User: The target is a DUF600 family protein from Mycobacteriaceae.

Target sequence: MEASVVSSVKFHLTMPDGSVKQEFAPSNQACTEFGELRELMATPEHGTWLSATLTLTREGNFSYDFNYDNKPNWGSPEPTVDAFIEDLEKYPRPESEIPEWYPRKG

Starting nanobody, numbered sequentially along the chain: QVQLQESGGGLVQPGGSLRLSCIASGRTSSVNLVGWFRQVPGKERTFVSGILLLIGRTYYVNSVKGRFTISRDRAKNTVYLQMNSLKPEDTAVYYCAARDALTRRVYWGQGTQVTVSS

In silico complex, binder last:
Amino acid sequence: MEASVVSSVKFHLTMPDGSVKQEFAPSNQACTEFGELRELMATPEHGTWLSATLTLTREGNFSYDFNYDNKPNWGSPEPTVDAFIEDLEKYPRPESEIPEWYPRKG
Amino acid sequence: QVQLQESGGGLVQPGGSLRLSCIASGRTSSVNLVGWFRQVPGKERTFVSGILLLIGRTYYVNSVKGRFTISRDRAKNTVYLQMNSLKPEDTAVYYCAARDALTRRVYWGQGTQVTVSS
């Protein structure tokens, strides 16, 4: 496990009524690709996203939801405080864009 | 180390098409992921589309899926964004960005204006 990885990615397959039929984690290759995408998407204005959900519906529509601000649901294990600090140093954002829940030093 | 130049922007009517080009030069051999972003004045740059150069896997935000196609020409070190069925809300400055796999640095172009209006 890399100490700098704080992101969470989930795949959802949904039913016609909008409920989640199945949720699953991405493959190792997909995780690598999302990590690279996370690096590409980083900007000085808002850092990079902390979680992503790919949703596929029965109609054949799919969507990406990139979350920059809400606390992700990592399950177990959660990232360490040091991983959060390191990630913010790598992908900085203005103070106003750092979520209140985000672990920081002093 | 990596220089990116966008071209192909312009003024088009709603429903029209444009093809943007991003030509990479310099030390490009380890560039592995290229993307397009757009920015409306007063708003943040937002991701539009990306492509992993080696395997060709593509990514799109939902608002452009089915209308925009990202592609590459490896011989020309060029990535394209074919934009069809353009809408006024696609009006923005479009930026190309490239990630170097060895250094993990991201390089940006200067942008090209796309304006969709009647």

Model: Every structure and binding outcome here is a computed prediction, not a measurement.

User: What do I55V, R57L and V106A together do to predicted binding?

Model: They weaken it, so the starting design remains the parent. They trim two side chains in the binder's CDR2 and CDR3 and remove a CDR2 positive charge. Neither design docks convincingly, so contacts cannot explain the drop.

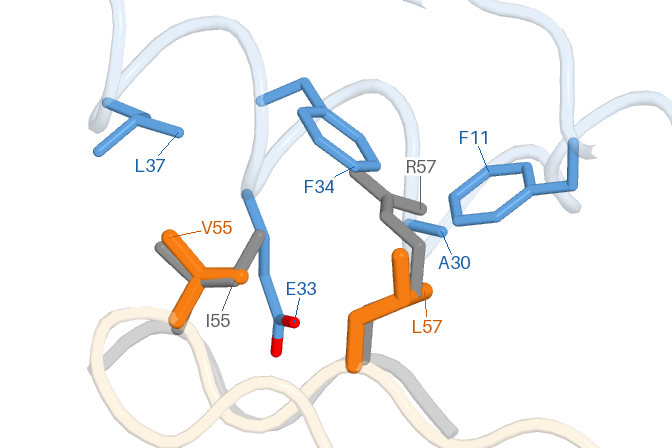
R57L and I55V near target Phe11, Glu33, Phe34 and Leu37, with the old binder overlaid on the new pose, old side chains gray, new ones orange and target residues blue. These views use one predicted model apiece and draw its polar contacts as dashes; the text follows the consensus of the predictions, so the two can differ.

User: Is the L52F, L54G variant predicted to bind more tightly than the parent?

Model: Yes, far more tightly, and it becomes the parent. A credible binding pose emerges, with the binder's Phe52 in CDR2 lying against Glu33 and Glu36 on a target helix. Gly54 makes no consistent contact. The ring may cover the glutamates' carbon stems while glycine lets the loop settle, but their contributions cannot be separated.

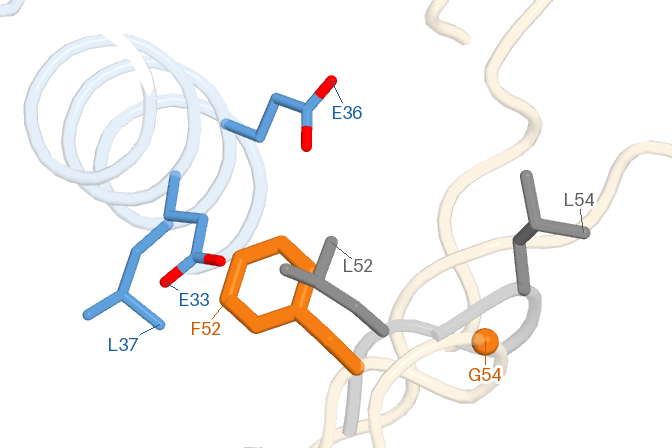
L52F and L54G beside target Glu33, Glu36 and Leu37.

User: Does N32V leave predicted binding unchanged?

Model: No, it goes down sharply, and the parent stays. The binder's Asn32, in CDR1, hydrogen-bonds to target Glu36. Valine's side chain cannot do that, and the variant has no reliable pose, suggesting that this bond helps position the binder.

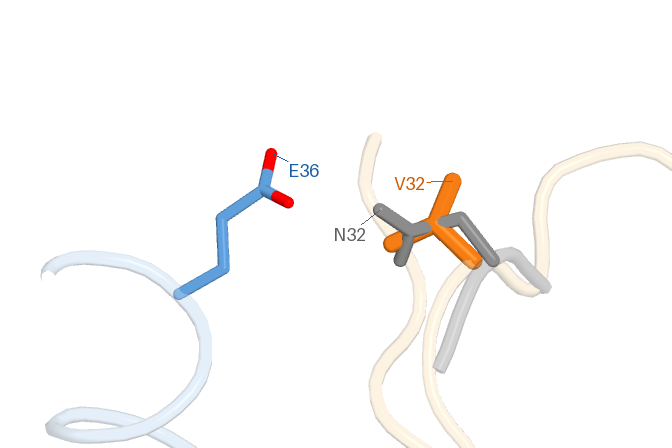
N32V near target Glu36, with the variant overlaid on the parent's pose.

User: What is the expected affinity change for R57W with Y59F?

Model: A large decrease, so neither is kept. In the parent's CDR2, Arg57 forms a salt bridge with target Glu33, while Tyr59 hydrogen-bonds to that glutamate and touches target Phe34, Leu37 and Tyr64. The mutations remove both the charge and the hydroxyl, and the pose becomes uncertain. Leaving Glu33 without either partner is a plausible cause.

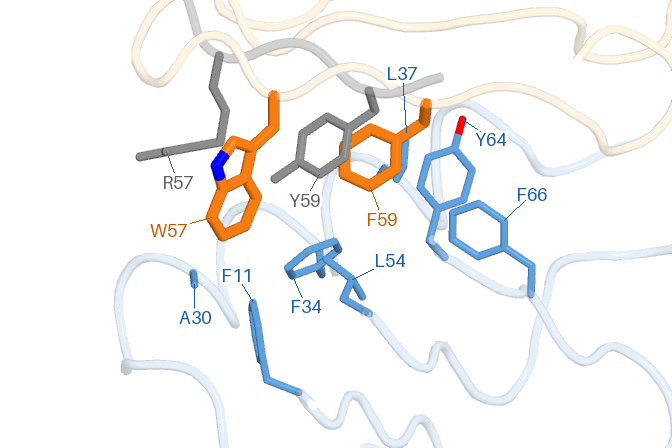
Y59F and R57W among target residues including Phe34, Leu37, Tyr64 and Phe66.

User: Before I order Y59V, is it predicted to hurt binding?

Model: No, it helps, and this is the new parent. The binder's Val59 gives up tyrosine's contacts with target Glu33 and Phe34, keeps Leu37 and Tyr64, and adds Phe66. A compact side chain seems to suit this hydrophobic patch between helix and strand, and the hydroxyl appears dispensable.

Other contacts shift too. The binder's Glu44 gains a hydrogen bond to target His46, and its Phe52 reaches target Leu37. Its Phe47 leaves that leucine, and its Asn62 loses target Ser63 and Tyr64.

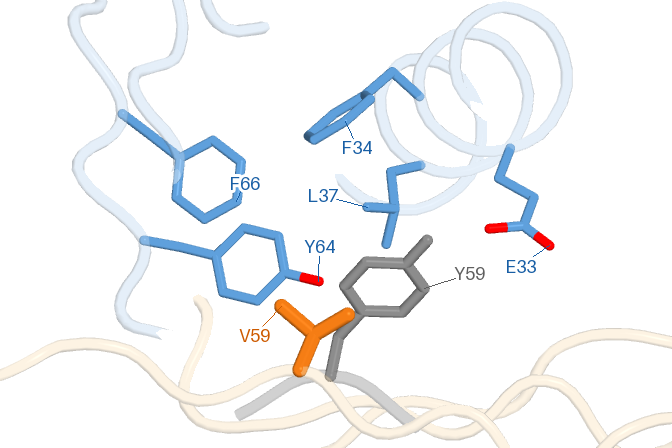
Y59V with target Glu33, Phe34, Leu37, Tyr64 and Phe66.

User: What does F52P do to modelled binding?

Model: It weakens it, so Phe52 stays. The binder's ring covers target Glu33, Glu36 and Leu37, whereas proline holds no lasting contact. The binder's Arg57 also loses its salt bridge to Glu33 and lies against target Phe62 instead. Proline probably both uncovers the helix and reshapes CDR2.

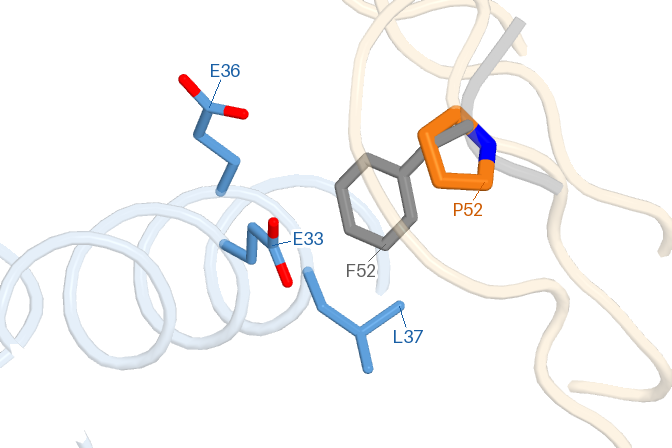
F52P opposite target Glu33, Glu36 and Leu37.

User: Is the variant with V34A, I55V and A97V expected to bind more tightly than the parent?

Model: Yes, more tightly, and all three carry forward. The binder's Ala97 in CDR3 only grazes target Leu40, but the larger Val97 rests against it. Binder positions 34 and 55 merely brush target Leu40 and Glu33, respectively, before and after. The binder's Phe37 trades target Leu40 for Thr43, and its Phe52 loses target Glu36. Better hydrophobic filling by Val97 is a reasonable explanation, though no variant isolates it.

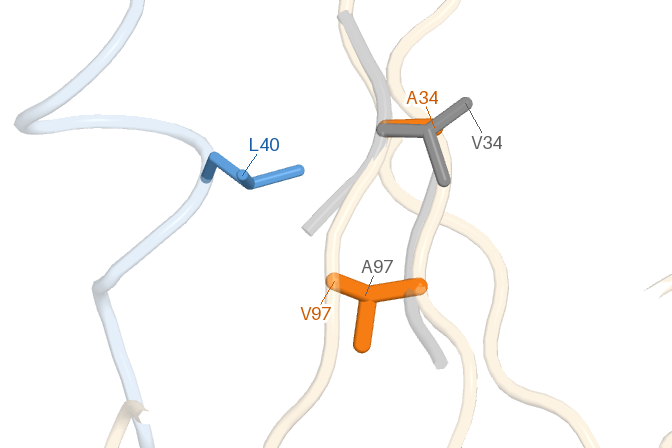
A97V and V34A around target Leu40.

User: Do R57K and V59L together leave predicted binding unchanged?

Model: No, it goes down, and the parent stands. The binder's Lys57 preserves the salt bridge with target Glu33, and Leu59 meets the same target Leu37, Tyr64 and Phe66 as valine. The only loss is between the binder's framework Lys65 and target Ser63, so the contacts explain little.

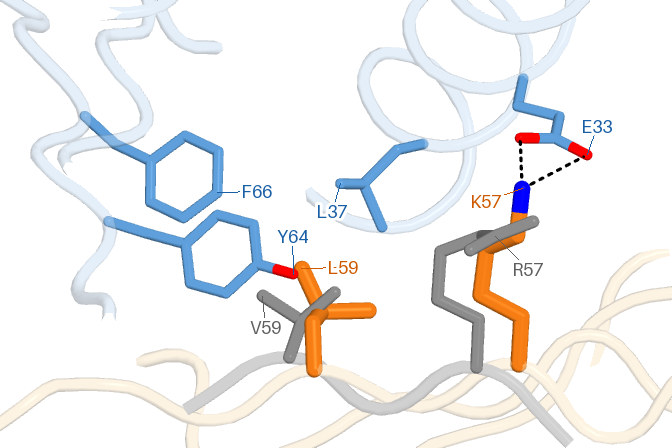
V59L and R57K with target Glu33, Leu37, Tyr64 and Phe66.

User: What affinity change is expected from N32S plus V59I?

Model: A decrease, so both are dropped. The binder's Ser32 hardly reaches target Glu36, where asparagine makes a hydrogen bond, probably because serine is shorter. Its Ile59 keeps target Leu37 and Tyr64 but loses valine's contact with Phe66. Either loss could account for the result.

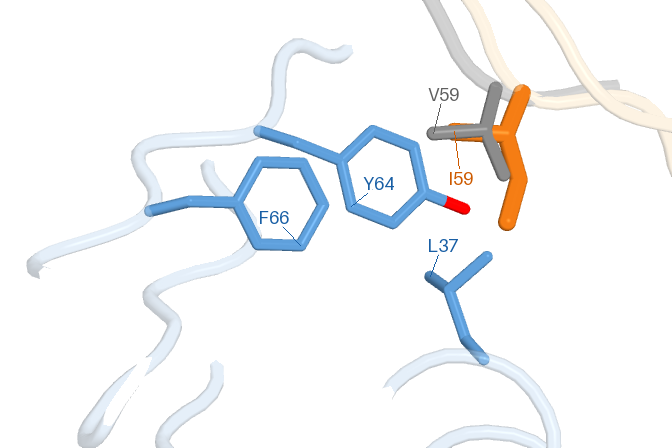
V59I next to target Leu37, Tyr64 and Phe66.

User: If I order F52R, should I expect binding to suffer?

Model: No, it is predicted to be essentially neutral, and the parent keeps Phe52. That ring now leans only on target Glu33. Arginine retains the contact, hydrogen-bonds to Glu33's backbone and forms salt bridges with both Glu33 and Glu36. However, the binder's Leu33 loses target Leu37, and its Arg57 no longer lies closely along Glu33. Those losses, plus the cost of stripping water from charged groups, may cancel the gains.

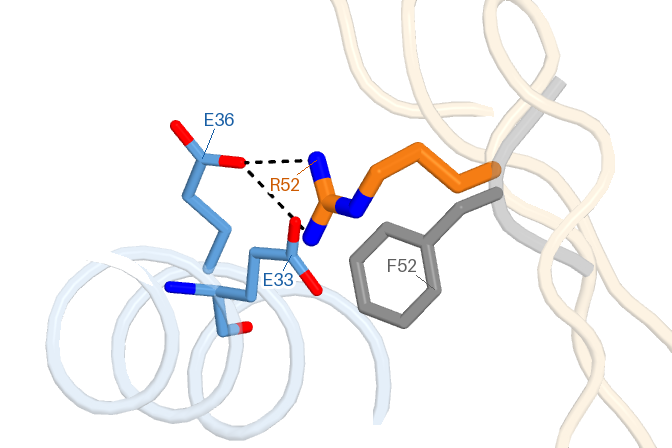
F52R facing target Glu33 and Glu36.

User: What do L33V and V59Y do to predicted binding?

Model: They weaken it greatly, and the parent is retained. The binder's Leu33 in CDR1 spans target Glu36, Leu37 and Leu40, while the shorter valine reaches only Leu40. The binder's Tyr59 exchanges target Phe66 for Phe34, and its Lys65 loses target Ser63. Tyrosine already fares worse than valine at 59 in the earlier comparison, so both mutations may contribute.

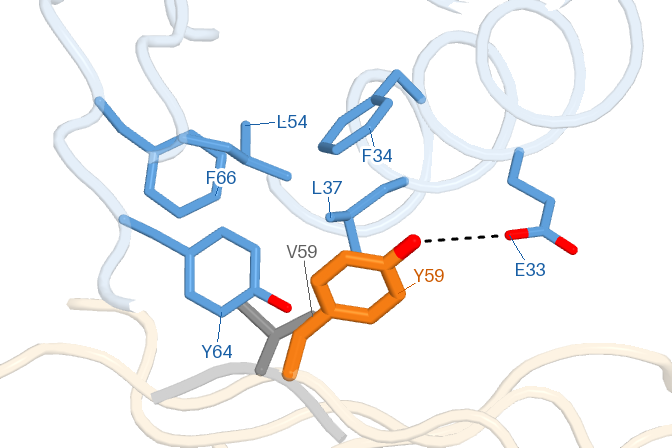
V59Y among target residues including Phe34, Leu37, Tyr64 and Phe66.

User: Does the N32D, V97A, R104F variant bind more tightly than the parent in the prediction?

Model: No, far less tightly, and none is kept. In the parent, Asn32 hydrogen-bonds to target Glu36, Val97 contacts target Leu40, and Arg104 in CDR3 pairs with target Glu39, though near the like-charged target Lys90. The variant cannot be placed with confidence. Aspartate may repel Glu36, alanine offers less hydrophobic surface, and phenylalanine cannot form a salt bridge, but their shares are unknown.

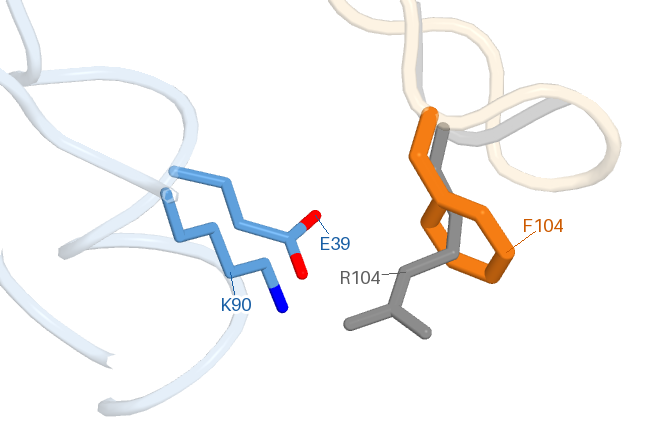
R104F near target Glu39 and Lys90, with the variant overlaid on the parent's pose.

User: Does R57M leave modelled binding unchanged?

Model: No, it falls steeply, so Arg57 stays. Methionine is long but uncharged: it loses the salt bridge to target Glu33 and only skims Glu33 and Phe34. The binder's Thr58 gains a backbone hydrogen bond to target Tyr64, but its Arg45 loses a salt bridge to target Glu45 and its Arg99 loses close contact with target Glu39. This suggests that the charge pair at 57 helps seat the wider interface.

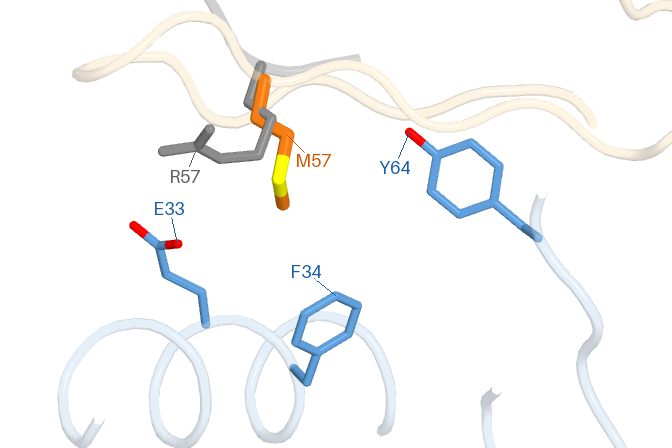
R57M with target Glu33, Phe34 and Tyr64.

User: What is the expected affinity change for L33W?

Model: A large decrease, leaving the parent in place. The binder's Leu33 nestles against target Glu36, Leu37 and Leu40, and with tryptophan no dependable pose remains. The double ring is probably too bulky for that spot on the helix.

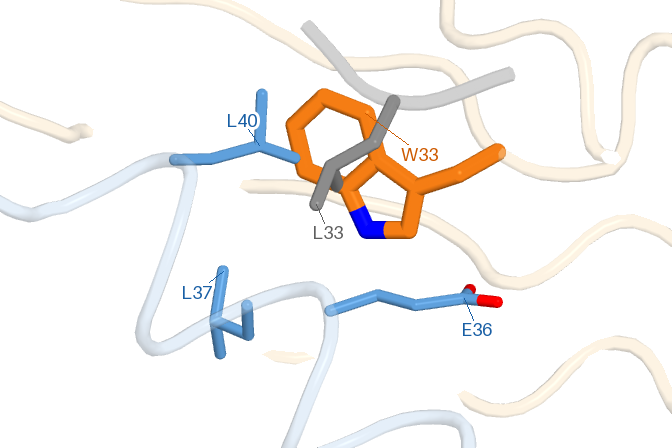
L33W against target Glu36, Leu37 and Leu40.

User: Before I order L33Y with F52M, is the pair predicted to hurt binding?

Model: Yes, binding suffers badly, and neither carries forward. Tyrosine replaces the binder's leucine against target Glu36, Leu37 and Leu40, methionine replaces its ring against target Glu33, and the docking becomes unreliable. Crowding at 33 would fit the tryptophan result, although a cost from Met52 cannot be excluded.

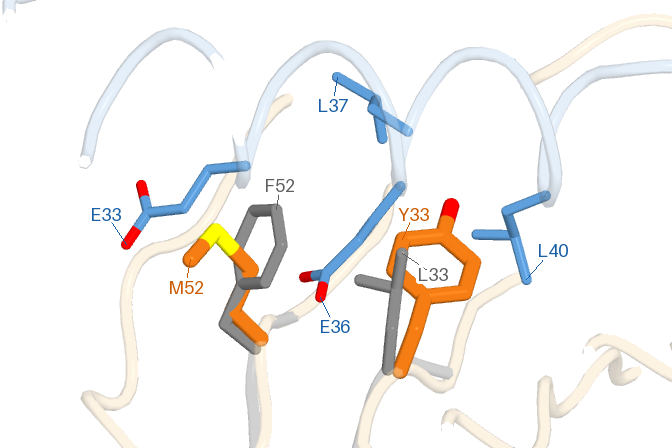
L33Y and F52M near target Glu33, Glu36, Leu37 and Leu40, with the variant overlaid on the parent's pose.

User: What do F52H and V59W do to predicted binding?

Model: They weaken it, and the parent stays. The binder's His52 swaps contact with target Glu33 for a hydrogen bond to Glu36. Its Trp59 keeps target Leu37 and Tyr64 and adds Glu33 and Phe34, but misses Phe66. Target Leu37 gains the binder's Phe47 and loses its Leu33. The large ring may shift the fit, though the two mutations' effects are entangled.

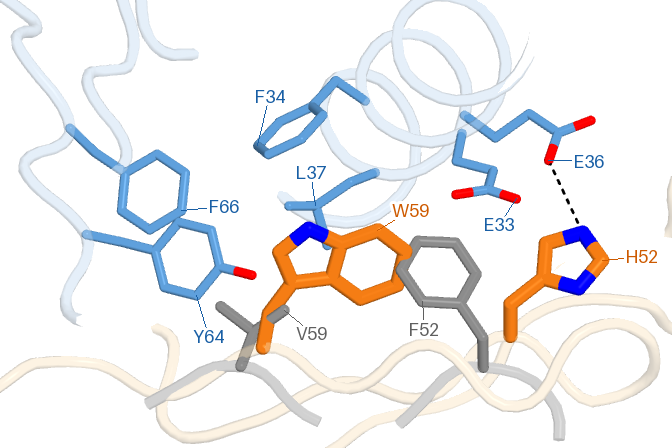
V59W and F52H with target Glu33, Phe34, Glu36, Leu37, Tyr64 and Phe66.

User: Which design comes out best overall?

Model: The current parent, carrying V34A, L52F, L54G, I55V, Y59V and A97V. It is predicted to bind far better than the start, with moderate confidence in its interface.

Final sequence: QVQLQESGGGLVQPGGSLRLSCIASGRTSSVNLAGWFRQVPGKERTFVSGIFLGVGRTVYVNSVKGRFTISRDRAKNTVYLQMNSLKPEDTAVYYCVARDALTRRVYWGQGTQVTVSS

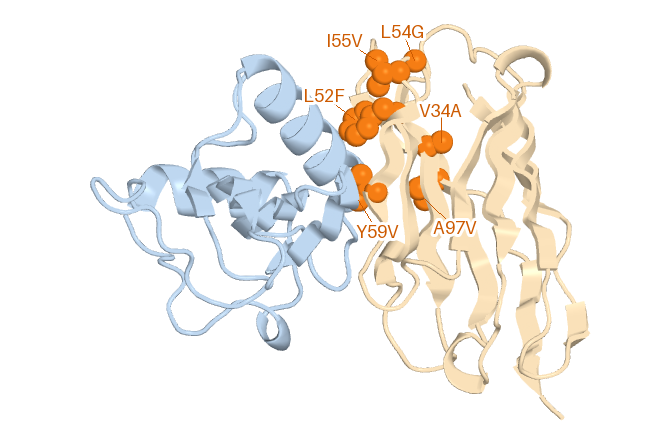
The final complex, with the target pale blue, the binder pale orange and side chains that differ from the start as orange spheres.

User: What does this target want from a binder?

Model: The predictions favor polar partners for the target's helix glutamates and closely fitted hydrophobic side chains for the neighboring leucines and aromatics.

On the polar side, that means binder Arg57 against target Glu33 and a hydrogen bond from binder Asn32 to target Glu36. The binder's Arg99 pairs with target Glu36 and Glu39, and its Arg104 with Glu39, though neither is changed alone. Binder position 52 accepts phenylalanine or arginine.

On the hydrophobic side, they favor binder Leu33 across target Leu37 and Leu40, and a compact Val59 against target Leu37, Tyr64 and Phe66. The binder's Val97 and Val106 also cover target Leu40. Its framework extends the interface, with Phe37, Phe47 and Trp108 around target Met41 and Thr43, and Glu44 and Arg45 around target Glu45 and His46.

In the binder, the predictions argue against valine at 32, tryptophan at 33, proline at 52, losing the charge at 57 and tyrosine at 59. The other replacements at 32 and 33, and the other larger residues at 59, also appear only in variants predicted to be weaker, but always alongside other mutations.